Side-chain replacements in a nanobody modelled against a DnaA N-terminal domain

The target, a DnaA N-terminal domain-containing protein from Actinomycetota, has the sequence: MELQEIRNRWNEVLDAVLEVDRVSWLSFFDARLAEFDGTVLTLDFSDARKLSSSHEFSQVRINQHQILTQAIYKVFNIEVRIAEQ

The starting binder, a 120-residue nanobody, has the sequence: EVQLVESGGGLVQPGGSLRLSCTTSTSSFGRMLLGWYRQAPGKQRELVASIAPLSYTVYADSMKGRFTISRDNARNTVFLEMNNLTTEDTAVYYCNALVRGWNGDLEDYWGQGTQVTVSS

This is the structural model for those sequences.
């Protein structure tokens, strides 16, 4: 599976996150998908709005990676780990 | 191309109220993360309030209790109601919209801004 395939359906992943937790949706909404090596999906928050890159949202995002990986599994049937750069 | 048009700014006395509006013509409005930001002279632009799909709201700590963000998806409009204004609220207020595009890219749109001036 290639990174662009994940990008093309990323709104489905975000919809799945929104159904579970609106705060988690907000934490990941403005991330760019930077890299995918087949196991690790790397998120880039360097262009993120103040909402996602704020001190509070950054701390919440780290704790919510499991919600995101479960949403990815629901859409793509793949197990990924999340990294942030 | 998404265009955001702000209105409702102006001159108001301390203690007064204003309601800002931001309207867009896009069908993507309901999926947008919408926000109001402000920039006073010599200051960095700062978040005032944001509203996500399903009306989840976030306020800057200093704005809580005085400002209210809301959205009307039928009219593609986001509002900022500002109450009990002080001279420190004088700034240009900008509407912002974030939406995730068809290829997964984050699209970021800004209005031209509307001036709010609080002075006696």
């Amino acid at each position: 599976m290639e990174l662009q395939e994940i990008r093309n359906r990323w709104n489905e992943v975000l919809d799945a996150v929104l159904e579970v937790d609106r705060v988690s949706w907000l934490s990941f909404f403005d991330a760019r998908l930077a890299e995918f090596d087949g196991t690790v999906l790397t998120l880039d928050f360097s262009d993120a709005r103040k909402l996602s890159s704020s001190h509070e949202f950054s701390q919440v995002r780290i704790n919510q990676h499991q919600i995101l990986t479960q949403a990815i599994y629901k859409v793509f049937n793949i197990e990924v780990r999340i990294a942030e750069q | 191309e998404v265009q955001l048009v702000e209105s409702g700014g102006g001159l108001v006395q301390p203690g007064g109220s204003l309601r800002l509006s931001c309207t867009t013509s896009t069908s993507s409005f309901g999926r947008m993360l919408l926000g109001w930001y402000r920039q006073a002279p010599g200051k960095q632009r700062e978040l005032v309030a944001s509203i996500a799909p399903l009306s989840y709201t976030v306020y800057a700590d200093s704005m809580k209790g005085r400002f209210t963000i809301s959205r009307d998806n039928a009219r593609n409009t986001v509002f900022l109601e500002m109450n009990n204004l002080t001279t420190e609220d004088t700034a240009v207020y900008y509407c912002n919209a974030l939406v995730r595009g068809w290829n997964g890219d984050l699209e970021d749109y800004w209005g031209q801004g509307t001036q709010v001036t609080v002075s006696s």

The site is a largely helical face of the target, where nonpolar W10, L18, V23, W25, L26 and F29 lie among polar residues, beside a loop bearing R49, K50 and L51. In the starting complex, binder L33 in CDR1 rests against target W25, L26, F29 and L51. CDR2 covers target L18, R22, V23, W25 and L26, while CDR3 reaches target Q4, W10, N11, F29 to A31 and R49. Both chains are numbered sequentially, without an antibody numbering scheme.

All structures and changes in binding are computational predictions, and none has been checked by experiment. Each step makes replacements in the binder and is compared with the parent sequence, the best design up to that point.

Step 1 combines Y56G and R100K and is predicted to bind much worse. No reliable complex emerges. In the parent, Y56 covers target R22, V23 and L26, while R100 touches target W10 and N11 and hydrogen-bonds to the backbone of F29 and A31. Glycine removes a ring and lysine offers fewer hydrogen-bond donors, so either could be responsible.

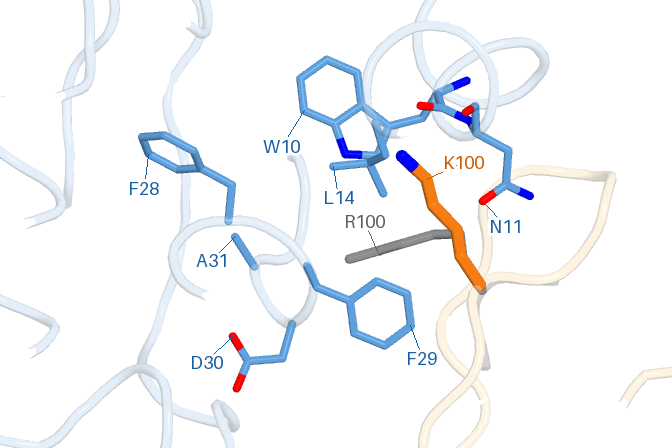
R100K near target W10, N11, F29 and A31, with the variant laid onto the parent's pose, the old side chain gray, the new one orange and target residues blue. Throughout, dashed lines are the polar contacts of just the one model drawn; the text follows the consensus of the predictions, so the two can differ.

Step 2 introduces S55D, L98Q and W102S, and the variant is predicted to bind much better. Q98 keeps leucine's contact with target F29, D55 grazes target R22, and position 102 remains marginal to target N8. Binder R100 and G104 gain hydrogen bonds to the backbones of target D30 and R7, respectively, although some nonpolar contacts disappear. Polar side chains may suit these positions at the rim, but their contributions cannot be separated. All three carry forward.

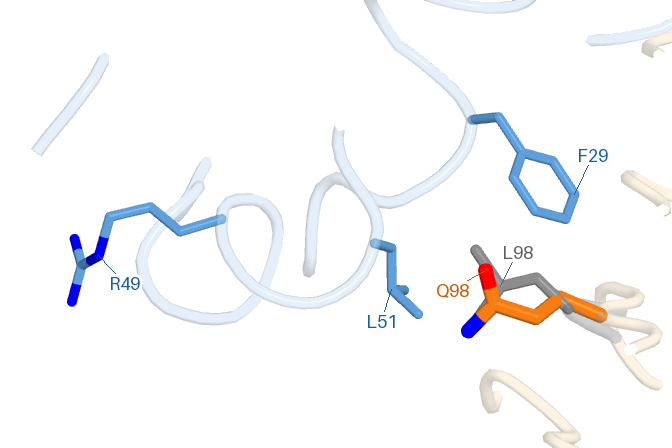
L98Q beside target F29, R49 and L51.

With Y56F, V58E and R100L, step 3 is predicted to bind much worse. The model cannot place the binder with certainty. Leucine cannot reproduce R100's side-chain hydrogen bonds to the target backbone at F29 to A31, which is one plausible cause. The variant also drops the hydroxyl of binder Y56 and puts a charge at position 58, near target L26.

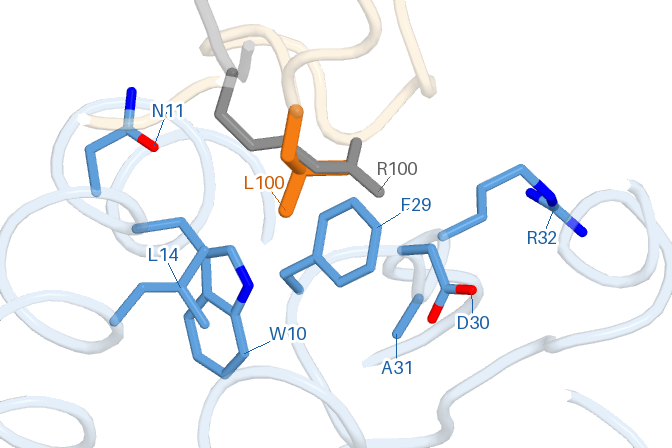
R100L among target W10, L14, F29, D30 and A31.

Step 4, L33I with G101A, is also predicted to bind much worse. Isoleucine meets the same target W25, L26 and F29, and position 101 still only brushes target N11. Elsewhere a few contacts form, but binder A52 leaves target W25, and the hydrogen bonds gained in step 2 disappear. Branching nearer the backbone at 33, or reduced flexibility at 101, may disturb the neighbouring loops.

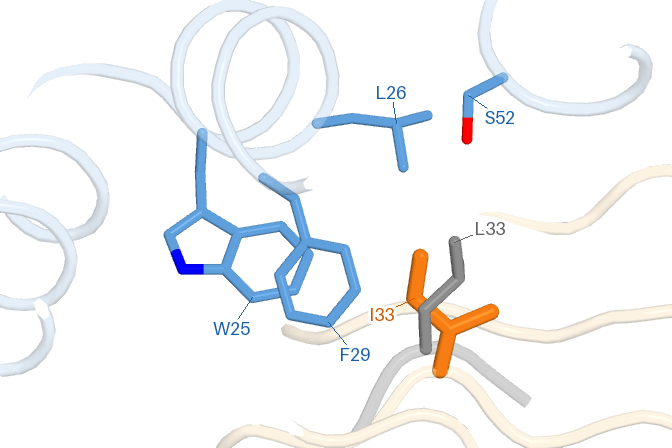
L33I against target W25, L26 and F29.

Step 5 makes L33Y, A52S and L54I and is predicted to bind much worse. No dependable pose is found. In the parent, L33 and A52 both touch target W25, and L54 lies against target L18. A bulky tyrosine and a polar serine may fit poorly on this nonpolar surface.

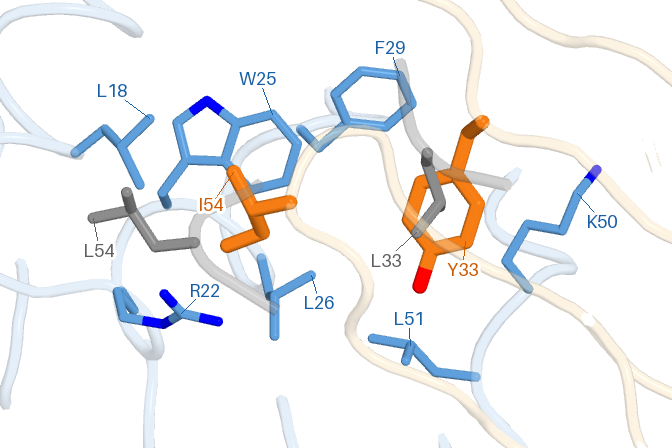
L33Y and L54I near target L18, R22, W25, L26 and F29.

The step 6 variant, carrying L33W, L54P and G104H, is predicted to bind much worse. Binder W33 reaches target L51 but loses W25, as does binder A52. Proline at 54 gives up the contact with target L18 and the backbone hydrogen bond to R22. H104 spreads over target R7, W10, R32 and L33, but lacks glycine's backbone bond to R7. Added contact at the edge apparently does not offset the losses around target W25.

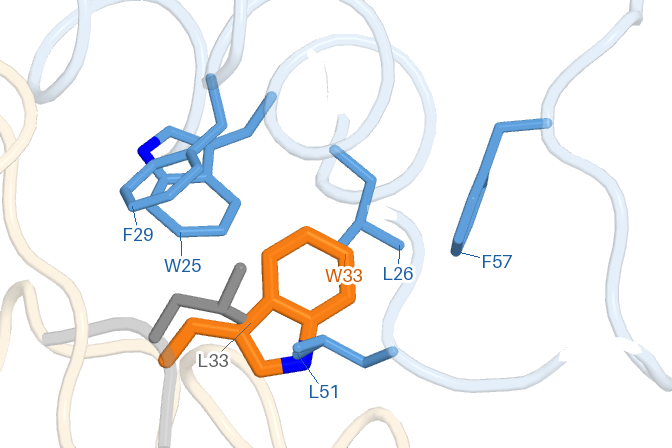
L33W near target W25, L26, F29 and L51.

In step 7, P53L, Q98L and S102F give a design predicted to bind much worse. Its position on the target is unresolved. Leucine at 98 was compatible with the starting pose, which casts more suspicion on the other replacements. P53 touches target L18 and W25, and its rigid ring may shape CDR2, while F102 puts a large nonpolar group near polar target N8.

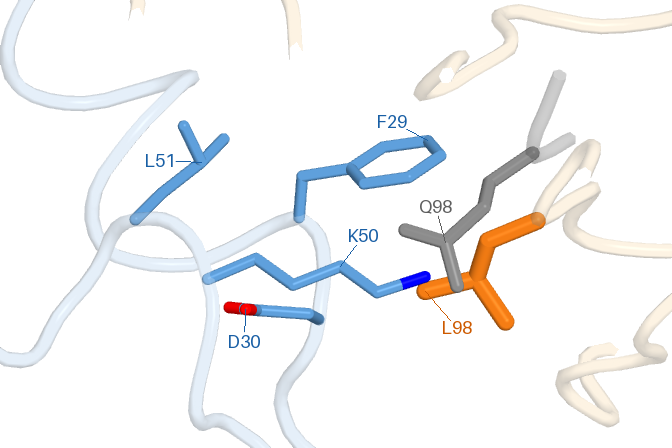
Q98L beside target F29, D30, K50 and L51.

Step 8 brings M32A, L54G and V99L and is predicted to bind better. G54 loses leucine's contact with target L18 but keeps the backbone hydrogen bond to R22, suggesting that the main chain matters more here. Positions 32 and 99 remain peripheral to target W25 and F29. Binder R31 gains contact with target N11, while R100 loses its bond to target D30. These shifts do not clearly explain the improvement. The variant becomes the parent sequence.

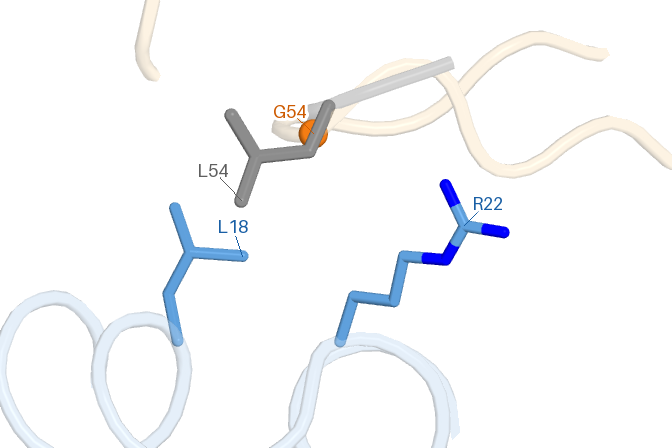
L54G near target L18 and R22.

Combining G54W, D55Q and N103Y, step 9 is predicted to bind much worse. The binder has no convincing placement. The parent's G54 and N103 use their backbones to hydrogen-bond to target R22 and Q4, and large rings could disrupt that geometry. D55Q also removes a negative charge near target R22.

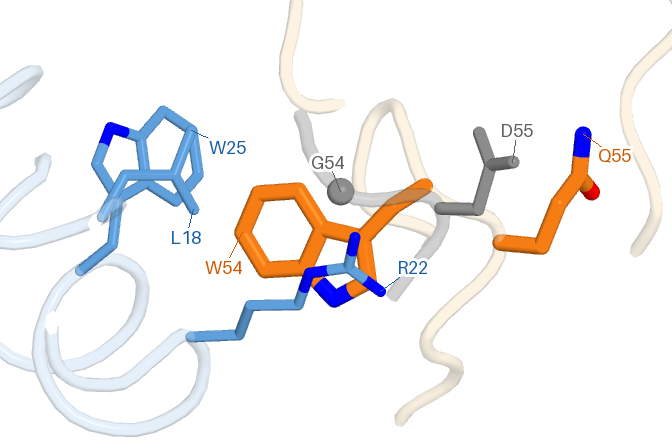
G54W and D55Q near target L18, R22 and W25.

Step 10 pairs L33I with R100K and is predicted to bind much worse. Lysine preserves arginine's hydrogen bonds to target N11, F29 and A31, while isoleucine trades target L26 for L51. Binder A52, Y56 and N103 lose contact with target W25, V23 and Q4, respectively. A52 also left W25 in step 4, which points toward L33I without isolating it.

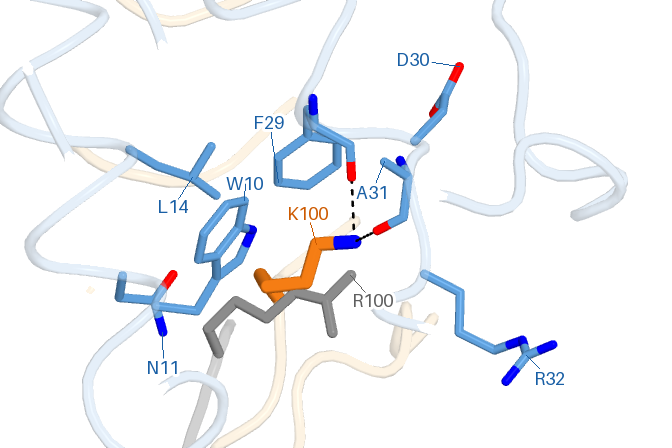
R100K among target W10, N11, F29 and A31.

For step 11, with R31F, N103T and G104S, binding is predicted to be much worse. No trustworthy complex results. Phenylalanine cannot keep the salt bridge between binder R31 and target D15. The other replacements alter the CDR3 stretch whose backbone binds target Q4 and R7, where asparagine and glycine may permit conformations that most residues resist.

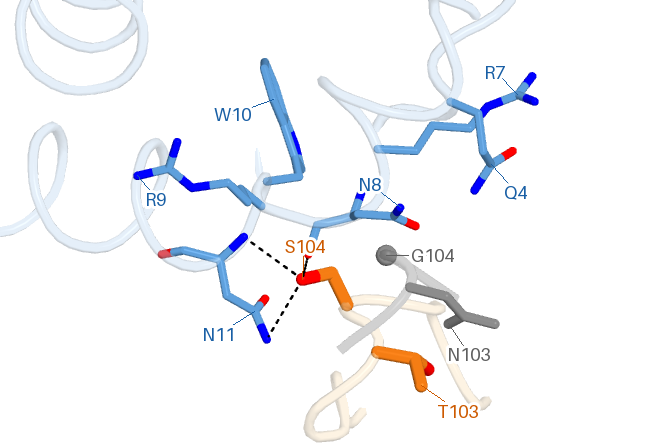
G104S and N103T near target Q4, R7 and N8.

Step 12 makes R31P, D55T and N103H, and again the design is predicted to bind much worse. The pose is uncertain. Proline removes the charge facing target D15, threonine removes the one near target R22, and histidine may distort the backbone that meets target Q4.

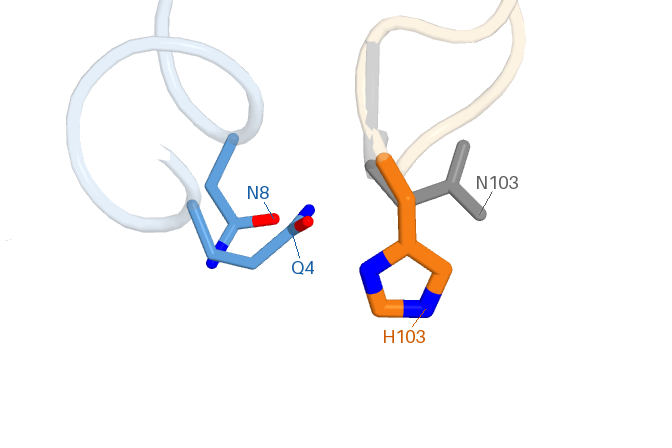
N103H near target Q4 and N8.

A32R, L33Y and P53I make up step 13, which is predicted to bind much worse. The model settles on no clear arrangement. All three replacements enlarge residues near target W25, so crowding is a reasonable inference, although the missing proline could also loosen CDR2.

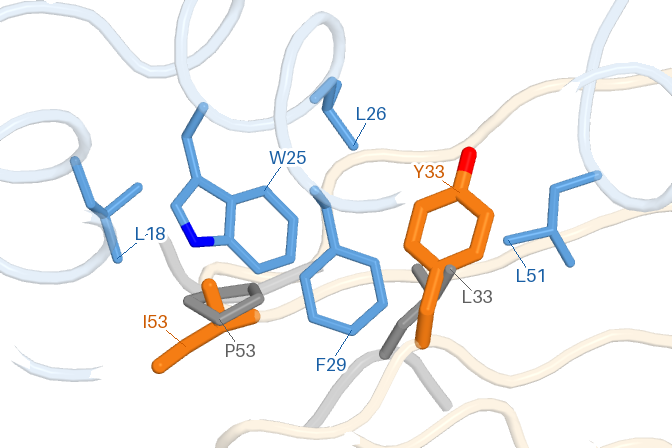
L33Y and P53I near target L18, W25, L26 and F29.

Step 14 combines L99V and R100Y and is predicted to bind better. The restored valine, like leucine, only skims target F29. Y100 keeps arginine's hydrogen bonds to target N11 and the backbone of F29 and A31, adds one to R32, and lies against W10, L14 and F29. Binder D105 also forms a salt bridge with target R7. Tyrosine is the likelier contributor, since its ring suits the nonpolar walls of this pocket and its hydroxyl suits the backbone groups. Both replacements enter the parent sequence.

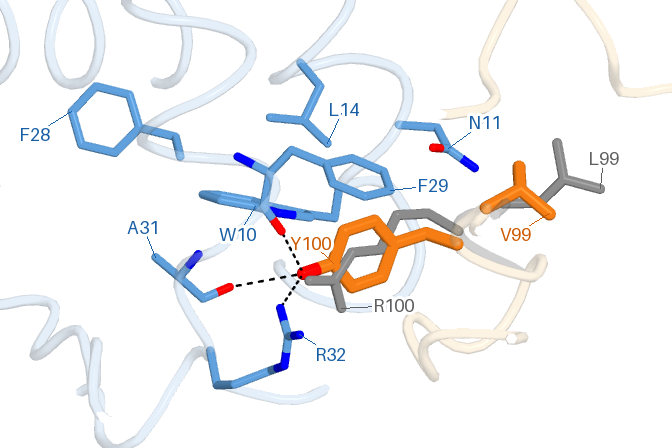
R100Y and L99V near target W10, L14, F29, A31 and R32.

Step 15, with A52Y, Y56M and D105Y, is predicted to bind much worse. It yields no credible pose. Tyrosine at 52 may be too large beside target W25, methionine removes the ring covering target R22, V23 and L26, and D105Y eliminates the charge paired with target R7.

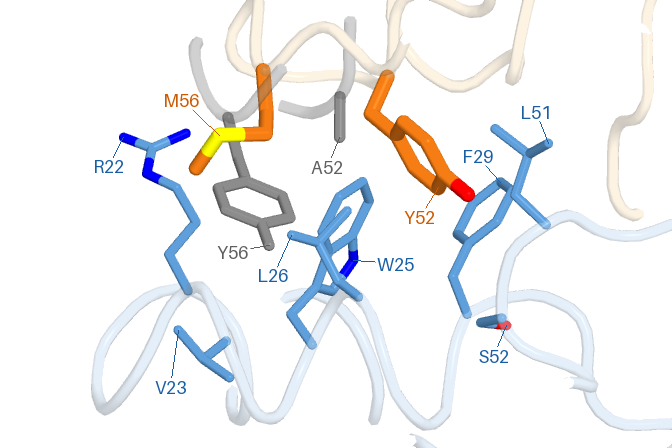
Y56M and A52Y near target R22, V23, W25 and L26.

The replacements D55E, Y56L and Y100H in step 16 give a variant predicted to bind worse. E55 and L56 meet the same target residues as their predecessors. H100 still touches target W10, L14 and F29 but loses the hydrogen bonds to A31 and R32, perhaps because it is shorter than tyrosine. Binder G104 also loses its bond to target R7.

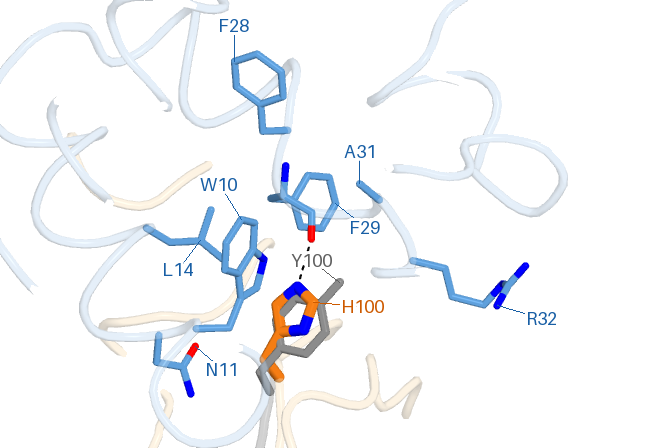
Y100H among target W10, L14, F29, A31 and R32.

Step 17 introduces R31S, Q98R and Y100M and is predicted to bind much worse. S31 forfeits the salt bridge to target D15. R98 gains one to target D30, but replaces glutamine's hydrogen bond to target R49 with a close approach of like charges. M100 keeps the nonpolar contacts without tyrosine's side-chain hydrogen bonds, which suggests that filling the pocket may not be enough.

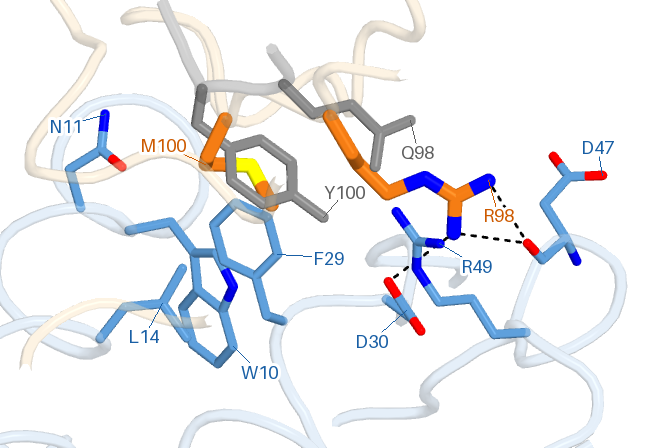
Y100M and Q98R near target W10, L14, F29, D30 and R49.

Step 18, Y56S with Y59K, is predicted to bind worse. Serine loses tyrosine's contacts with target R22, V23 and L26, and the pose shifts. Binder D55 gains a salt bridge to target R22, while Q98 loses its bond to target R49. Position 59 has no stable target contact in either form, so the missing ring at 56 is the likelier cause.

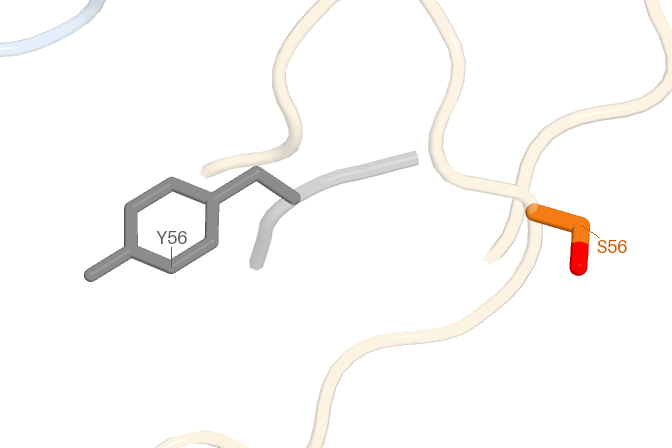
Y56S, with the parent binder laid onto the variant's pose and no target residue near enough to be drawn.

The best design overall comes from step 14 and is predicted to bind much better than the start, with a confidently modelled interface. It carries M32A, L54G, S55D, L98Q, R100Y and W102S, and its sequence is: EVQLVESGGGLVQPGGSLRLSCTTSTSSFGRALLGWYRQAPGKQRELVASIAPGDYTVYADSMKGRFTISRDNARNTVFLEMNNLTTEDTAVYYCNAQVYGSNGDLEDYWGQGTQVTVSS

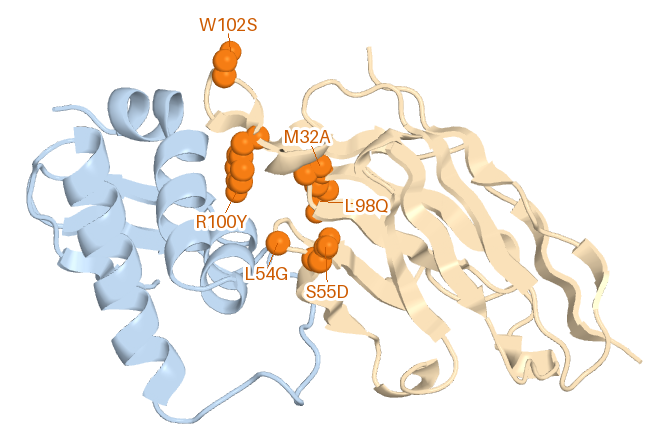
The final complex, with the target pale blue, the binder pale orange and side chains that differ from the start shown as orange spheres.

Because replacements always came in groups, preferences at single positions remain inferences. The predictions favor a close nonpolar fit over target L18, V23, W25, L26 and F29, supplied by binder L33, a small A52, a rigid P53 and an aromatic Y56. At binder position 100 they favor tyrosine, which both fills the pocket lined by target W10, L14 and F29 and hydrogen-bonds to the target backbone.

Around this core, the predictions favor complementary polar groups, with binder R31 opposite target D15, D105 opposite target R7 and a neutral Q98 beside target R49. They also favor keeping binder G54, N103 and G104, whose backbones bond to target R22, Q4 and R7. The changes to avoid, on this computed evidence, are extra bulk around target W25 or at those backbone contacts, any substitute tried for binder L33 or Y56, a side chain at 100 that cannot hydrogen-bond, and a positive charge next to target R49.